User: The target is a bacterial MEDS domain-containing protein: MTTVPTAAPAPDPLAGIVRLGPFVGFVQRFEELIASSTRMSLFFIHSRRWRENHDAAIKAFLGREGTTLELFLPDLENHELMFSLEKHFDDGPQIPGLVVDAYRYFARLSRDFQKPVPVWLFCRYPTYSFYGFDDRAVIALYSNAVAKKDLPAFEIRTDCFMGKFLATDIEDLKKECRKRAADELEAVIEISAGG

The starting design is an 84-residue minibinder: GPKYNPKATPEELLEFLRKRFPEDFKSPGKEALLLLKVGLAANDAAGTNNLFEFPPSWTNAEFLEALQKTYPKDFADENAFDNI

This is the structural model for those sequences.
């Protein structure tokens, strides 16, 4: 370990951002990213429309040899987080049910493809969603406004400043998360409903 | 403070942004977030679902030049940066 590290590689313009626009504009780009990647890392509340739009691509991804998926989903047992999400969004009262649907979706995928899928159940209020694909990621920003509009989104290279920042943020987040396997998520649903 | 010139070259626009938002230029990350906000605002004002795509090799001035060319009406407004 005696080599001089590259202390400051040439700055990446815009910190590695390569595309920007409304989240709805990324539909075709998501198809390309899912089809071409071997590692997928997803951080969102439930992302129902994204899961519906890309269901076939996600299944094809899981069916390929050597692919991995990791998830960050809200902890249904964290009542403070659930109440905060319910208050913030227009569809707020529906949020816990939409999170249940996401739990069931990934539990089913993990079983159907016989792939272990680690899940980190987060308790912090999210301000963005993250869709990671090998060395690229798409980030969508949540609005402070009650009414949802087309969310702004951007694509980054993960080996640049923004990607390194988010990787560190995610590692810190994991320290506060409860880790599960996706095929255990239905048990979490039952506990949250009983509690 | 500095006044926005709707006829600024890309380099003049970048210098205006540096003077107008000095805190955002204290790190490459903050500068990138400012330029992202500029690009998202211009794209949104155009009312399109199309993405603005650019190569990772562009300098910040080249990025601004491309925005000025792609969204000329948004940069012709003398109040373009009042609410960023």
């Amino acid at each position: 370990m005696t080599t001089v590290p590259t202390a400051a590689p040439a700055p990446d313009p815009l910190a590695g951002i390569v595309r920007l626009g409304p989240f709805v504009g990324f539909v075709q780009r998501f198809e390309e990213l899912i089809a071409s990647s071997t590692r997928m890392s997803l951080f969102f509340i439930h992302s129902r429309r994204w899961r519906e739009n890309h269901d076939a691509a996600i299944k094809a991804f899981l069916g390929r040899e050597g692919t991995t998926l990791e998830l960050f989903l809200p902890d249904l047992e964290n009542h403070e987080l659930m109440f905060s999400l319910e208050k913030h969004f227009d569809d707020g009262p529906q949020i816990p049910g939409l999170v249940v649907d996401a739990y069931r979706y990934f539990a089913r995928l993990s079983r159907d493809f016989q792939k272990p899928v680690p899940v980190w159940l987060f308790c912090r209020y999210p301000t963005y969603s993250f869709y990671g694909f090998d060395d690229r990621a798409v980030i969508a920003l949540y609005s402070n406004a009650v009414a949802k509009k087309d969310l702004p989104a951007f694509e980054i290279r993960t080996d640049c400043f923004m990607g390194k920042f988010l990787a560190t943020d995610i590692e810190d987040l994991k320290k506060e998360c409860r880790k599960r396997a996706a095929d255990e998520l239905e048990a979490v649903i039952e506990i949250s409903a009983g509690g | 403070g500095p006044k926005y010139n709707p006829k600024a070259t890309p380099e003049e626009l970048l210098e205006f942004l540096r003077k107008r938002f000095p805190e955002d230029f204290k790190s490459p990350g903050k500068e990138a977030l400012l330029l992202l906000k500029v690009g998202l605002a211009a794209n949104d004002a155009a009312g399109t679902n199309n993405l603005f795509e650019f190569p990772p090799s562009w300098t910040n001035a080249e990025f601004l030049e491309a925005l000025q060319k792609t969204y000329p009406k948004d940069f012709a407004d003398e109040n373009a940066f009042d609410n960023i």

Where do they meet?

Reply: The binder's third helix lies against a largely nonpolar patch that includes target L14, I17, L20, P152 and F154. The following binder loop runs along a target strand, making backbone hydrogen bonds with target V18 and L20 and a salt bridge with target R19. All structures and binding effects here come from computation, not measurement.

User: What would you expect L35R to do to the strength of binding?

Reply: Probably weaken it greatly. Binder L35, in the third helix, rests against target L14, and with arginine there the binder cannot be placed reliably. A charged group plausibly makes a poor partner for that leucine. The starting design remains the current lead.

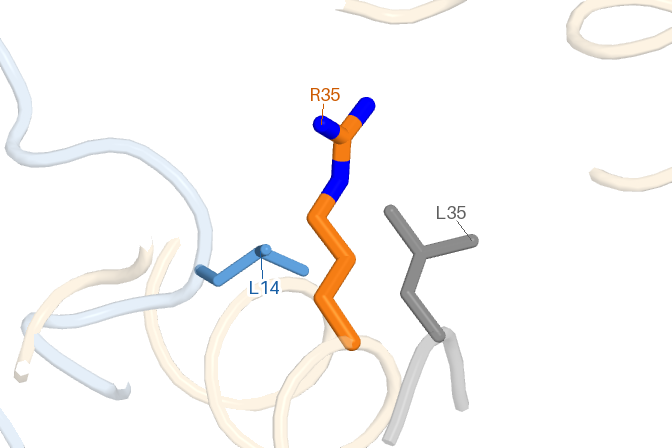
L35R is overlaid on the earlier design's pose near target L14, with the old side chain gray, the new one orange and the target blue. Each close-up shows one of several predicted models, with close polar atoms joined by dashes; the text goes by what most predictions agree on, which may be fewer bonds.

User: Which binds more tightly, a variant with N49I and S57L or the current lead?

Reply: The current lead, by a wide predicted margin. Both positions are in the binder loop, where N49 sits against target V24 and S57 grazes target P13. The variant has no dependable binding arrangement. Both mutations replace polar groups with hydrocarbon, but neither can be blamed alone.

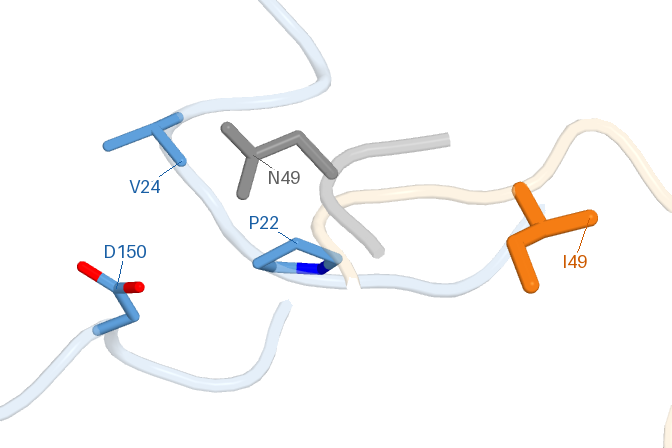
N49I is overlaid on the earlier pose, beside target P22, V24 and D150.

User: What's the likely effect of T48Y?

Reply: Likely a loss in binding, so it is dropped. Threonine and tyrosine at this binder loop position both just brush target P22. The larger side chain gains no packing, though the contacts do not explain why it does worse.

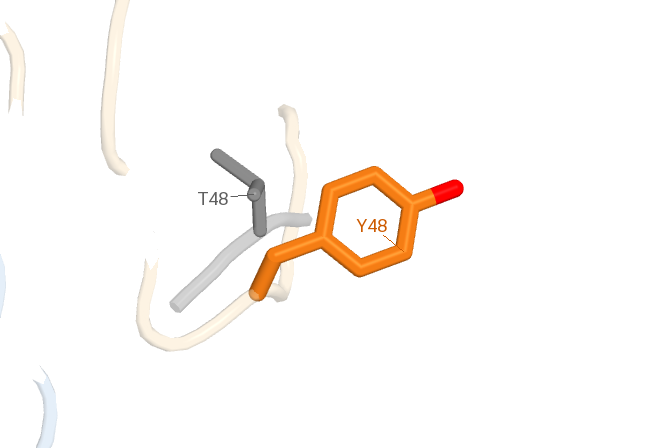
T48Y is shown with no target residue close enough to draw.

User: What would you expect from P56Y together with N60I?

Reply: Probably much weaker binding. Binder P56, in the loop, nestles against target V18 and R157, while binder N60, in the fourth helix, lightly meets target P13 and L14. The variant yields no trustworthy complex. Losing proline's rigidity could loosen the loop, but the two mutations cannot be separated here.

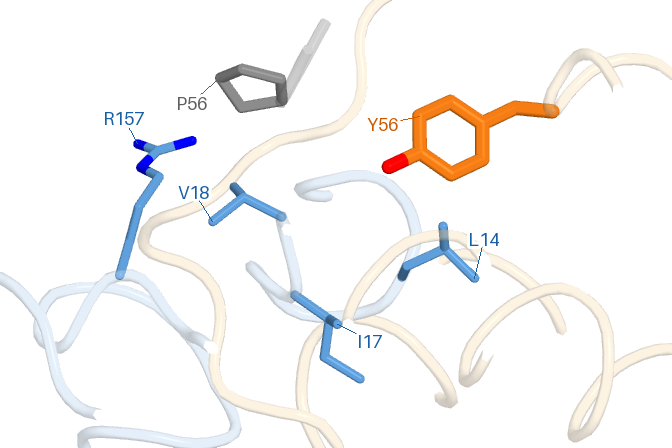
P56Y is overlaid on the earlier pose, with target L14, I17, V18 and R157.

User: Compare W58F with the current lead: which binds more tightly?

Reply: The current lead is predicted to, by far. In the binder loop, W58 only skims target P13, whereas phenylalanine settles against target L14. Elsewhere, however, binder A32 loses its packing against target A15, binder L36 against target L20, and binder F54 against target L14. The larger tryptophan may support the shape of the surrounding interface.

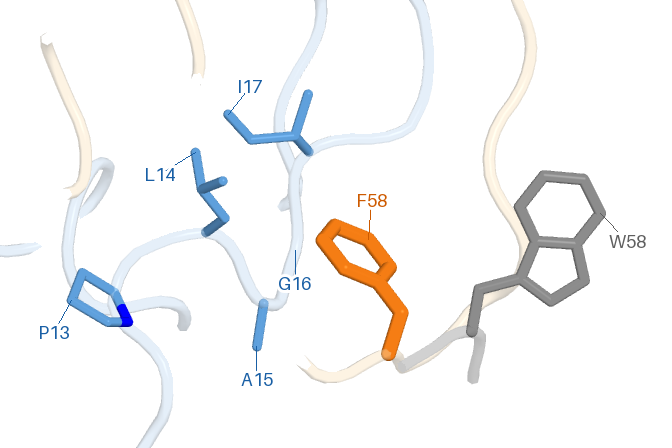
W58F is shown with target P13, L14, A15, G16 and I17.

User: What's the likely effect of T59V?

Reply: Likely a large loss in binding. Binder T59 has only glancing contact with target P13, yet the valine variant has no reliable placement. The side chains are similar in size, but valine lacks a hydroxyl. Since T59 directly precedes the fourth helix, that hydroxyl may stabilize the helix's start.

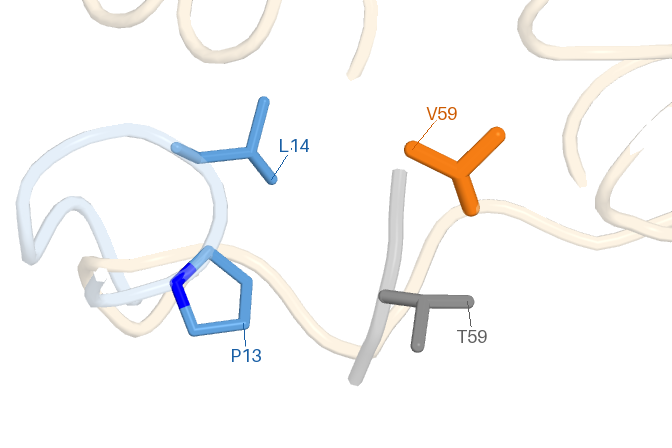
T59V is overlaid on the earlier pose, near target P13 and L14.

User: What would T48F do to binding, if anything?

Reply: Probably weaken it sharply. Binder T48 is at the fringe of the site, by target P22, and with phenylalanine the bound arrangement becomes uncertain. Together with the tyrosine result, this suggests that the loop accommodates a small polar residue here better than an aromatic ring.

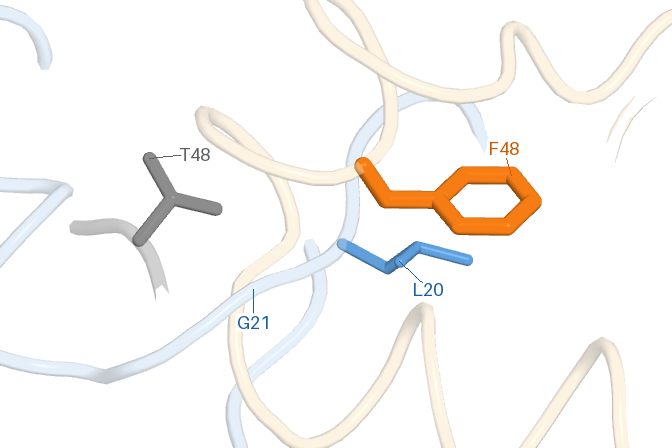
T48F is overlaid on the earlier pose, with target L20 and G21.

User: Which holds the target more tightly, the L36E variant or the current lead?

Reply: The current lead is expected to, by a long way. Binder L36 reaches from the third helix into a nonpolar cluster of target I17, L20 and F154. With glutamate, no convincing complex emerges. Burying a carboxylate among those side chains would probably strip it of water without supplying a compensating partner.

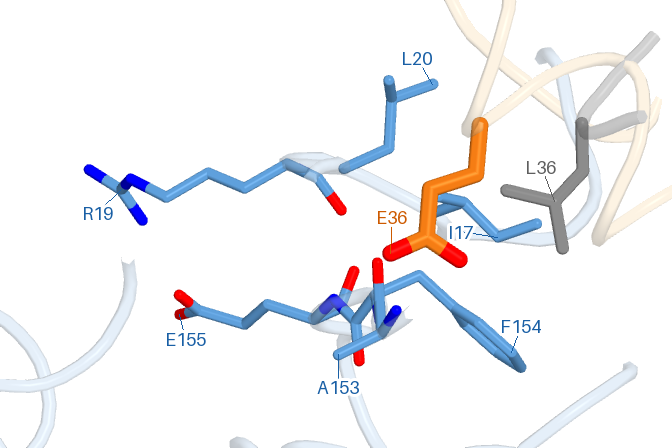
L36E is overlaid on the earlier pose, with target I17, R19, L20, A153, F154 and E155.

User: What's the likely effect of N50E together with F63Y?

Reply: Likely a gain in binding, and the variant becomes the current lead with both mutations. Binder loop position 50 grazes target P22 before and after. In the fourth helix, binder Y63 keeps phenylalanine's contacts with target L14 and L20 while adding a hydroxyl. Binder N43 also gains packing against target L20. The interface may settle more snugly, but neither mutation can take the credit alone.

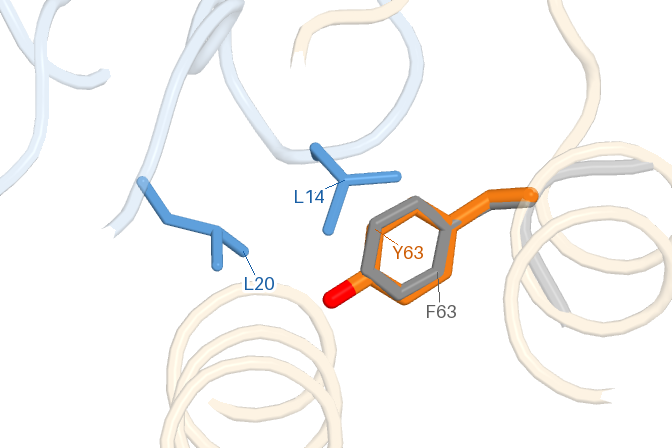
F63Y is shown with target L14 and L20.

User: What would you expect F54I to do to the strength of binding?

Reply: Probably strengthen it, so I54 joins E50 and Y63 in the current lead. In the binder loop, F54 lies against target L14, I17, V18, R19 and L20. Isoleucine keeps all but the L14 contact and preserves the backbone hydrogen bond to target V18. Meanwhile, binder L40 eases away from target G21, and binder Y63 from target L20, so added contact does not explain the gain. Isoleucine branches close to the backbone and favors an extended conformation, which may suit a segment paired with a target strand.

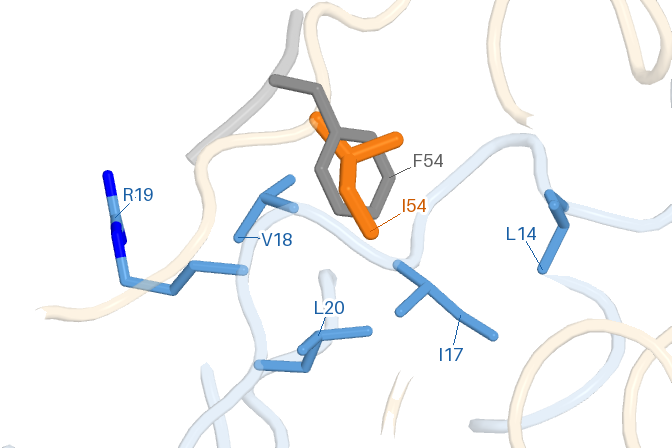
F54I is shown with target L14, I17, V18, R19 and L20.

User: Compare E50Q with the current lead: which binds more tightly?

Reply: Neither; they look equivalent in the predictions, and E50 stays. Both side chains only skim target P22 from the binder loop, although binder L35 loses its packing against target L14 in the variant. Glutamine is much like glutamate without the charge, so a negative charge here seems to matter little.

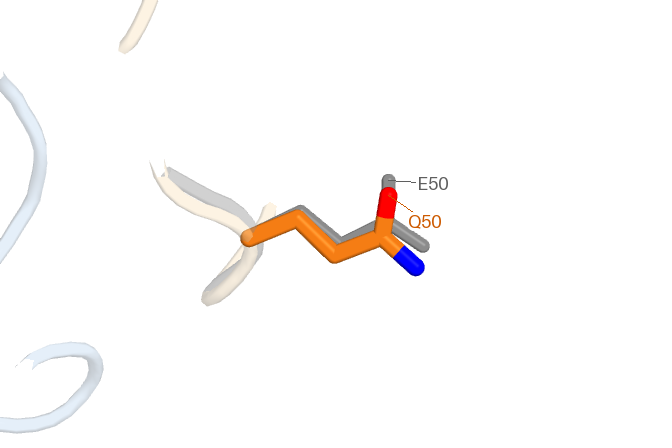
E50Q is shown with no target residue near enough to include.

User: What's the likely effect of combining E31Q and N49D?

Reply: Likely no real change, and neither is kept. In the third helix, binder E31 has no consistent contact with the target, while glutamine just reaches target P13. In the current lead, binder N49 lightly meets target P22, V24, G25 and D150. Aspartate places a negative charge near that of target D150. Any repulsion may be mild or offset by the other mutation.

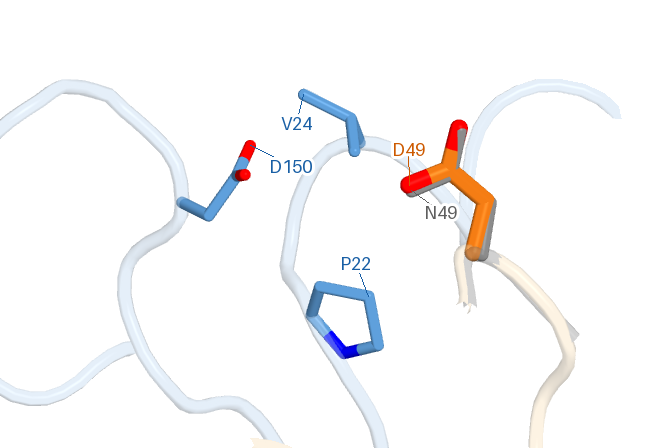
N49D, from the double variant, is shown with target P22, V24 and D150.

User: What would you expect L35R to do when made in the current lead?

Reply: Probably weaken binding greatly, as it does in the starting design. This time the arginine lies against target L14, as leucine does, and adds a hydrogen bond to the backbone of target P13, while binder N43 loses its packing on target L20. The new bond apparently does not repay the cost of putting a charge at a nonpolar contact. L35 stays.

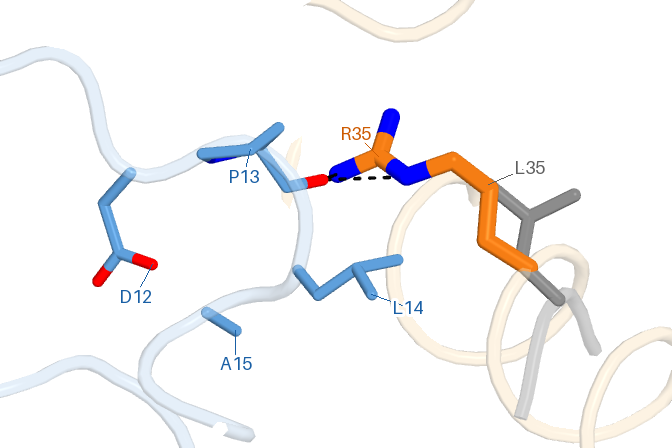
L35R is shown with target D12, P13, L14 and A15.

User: Which binds more tightly, the N43Y variant or the current lead?

Reply: The current lead is predicted to. Binder N43, in the third helix, rests against target L20. Tyrosine keeps that contact and extends to target G21, P22 and P152, so it touches more of the target and still fares worse. The ring may crowd this part of the site, but the contacts alone do not show why.

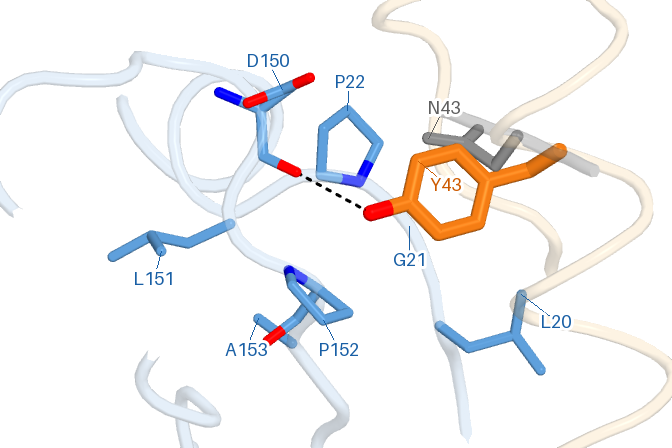
N43Y is shown with target L20, G21, P22, D150, L151, P152 and A153.

User: What's the likely effect of N49D on its own?

Reply: Likely no real change, so N49 stays. The binder's asparagine brushes target P22, V24, G25 and D150, whereas aspartate sits more firmly against target V24. The two have nearly the same shape, and the added charge appears to be tolerated with or without E31Q.

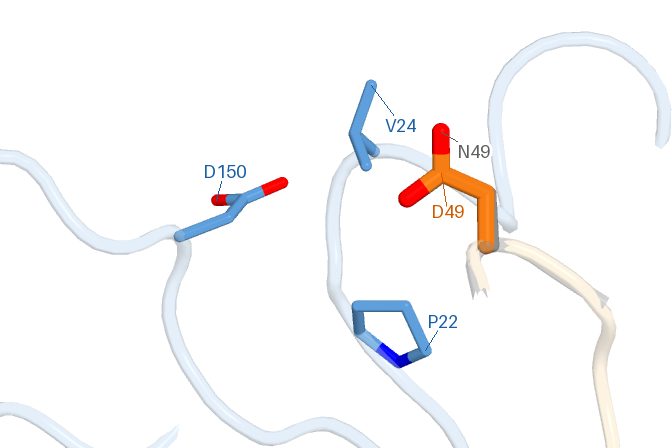
N49D is shown with target P22, V24 and D150.

User: What would N49Q do to binding, if anything?

Reply: Probably nothing, and the current lead is unchanged. Glutamine trades asparagine's light contacts for packing against target V24, and binder N60 gains packing against target P13. This loop position seems to accept several polar side chains without rewarding closer contact.

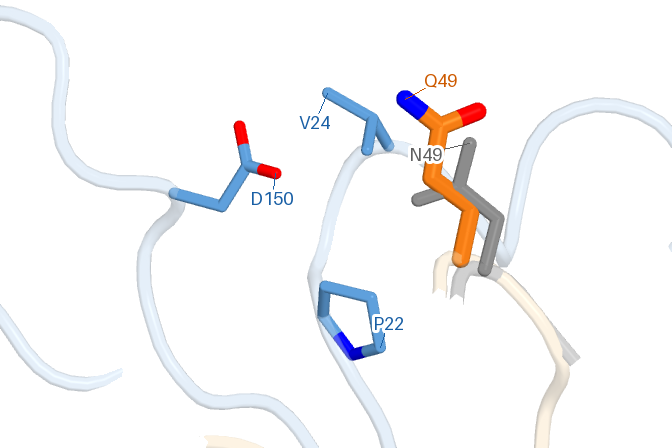
N49Q is shown with target P22, V24 and D150.

User: Compare L36Y with the current lead: which binds more tightly?

Reply: The current lead does, by prediction. Binder L36 fits against target I17, L20 and F154. Tyrosine gives up I17, keeps the other two, and both presses against target A153 and hydrogen bonds to its backbone. The neighbors rearrange: binder L40 exchanges target L20 for G21, binder Y63 regains target L20, and binder I54 loses target R19. With the glutamate result, this suggests a pocket best suited to a nonpolar side chain of about leucine's size.

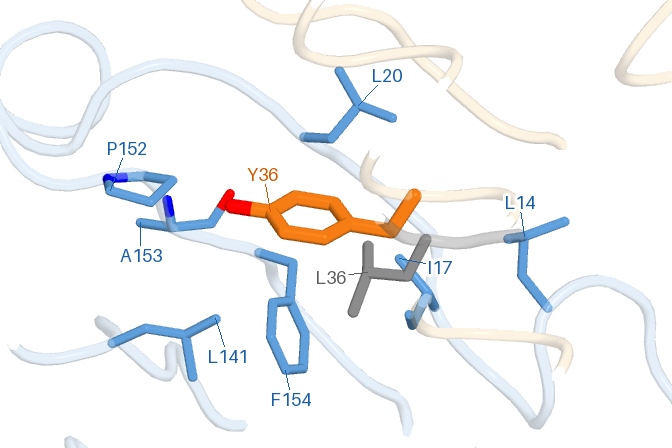
L36Y is shown with target L14, I17, L20, L141, P152, A153 and F154.

User: What's the likely effect of D74F?

Reply: Likely a gain in binding, and the variant becomes the current lead. Position 74 is in the binder's fifth helix, and neither aspartate nor phenylalanine makes lasting contact with the target, so the contacts offer no explanation. Phenylalanine might stabilize the helix or its packing within the binder.

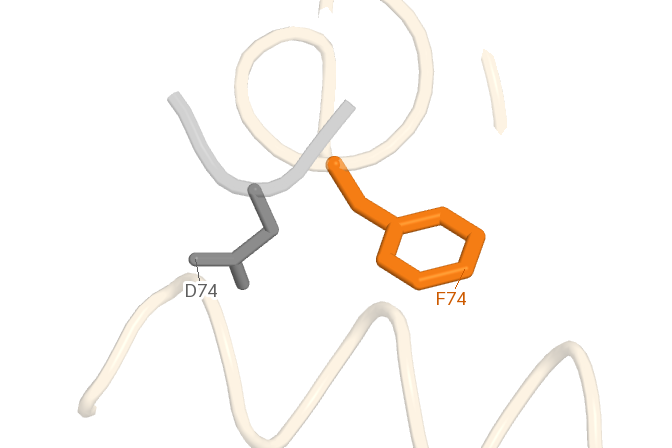
D74F is shown with no target residue close enough to draw.

User: Which design comes out best overall?

Reply: The one carrying N50E, F54I, F63Y and D74F, which is predicted to bind far better than the start and has a confidently modelled interface.

Its sequence is: GPKYNPKATPEELLEFLRKRFPEDFKSPGKEALLLLKVGLAANDAAGTNELFEIPPSWTNAEYLEALQKTYPKFFADENAFDNI

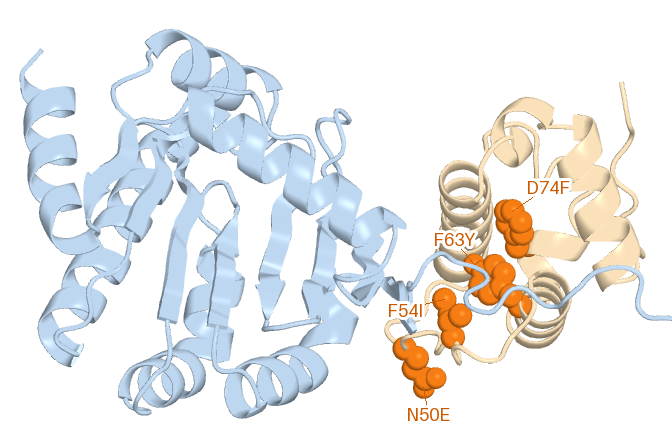
The whole final complex is shown with the target pale blue, the binder pale orange and the side chains that differ from the start as orange spheres.

User: What does this target want from a binder?

Reply: The predictions favor a nonpolar helix face beside a loop that pairs with the target's strand. On the helix, binder A32 and L35 cover target L14, binder L36 sits among target I17, L20 and F154, and binder L40 meets target L20 and P152. Leucine is preferred to arginine at 35, and to glutamate or tyrosine at 36.

In the loop, binder L51 lies against target G21, G25 and F26, the backbones of binder F52 and I54 hydrogen bond to target L20 and V18 respectively, and binder E53 supplies an acidic partner for target R19. Isoleucine is favored over phenylalanine at 54, and in the final complex it also reaches target L14, as does the aromatic ring of binder Y63. At the rim, binder positions 49 and 50 tolerate several polar residues.

The predictions argue against charges in the nonpolar patch, aromatic rings at binder 43 and 48, and even conservative replacements of binder W58 and T59, which scarcely meet the target but may hold the binder in shape. They also favor F74, away from the interface. An extra contact or hydrogen bond is not enough by itself to improve predicted binding.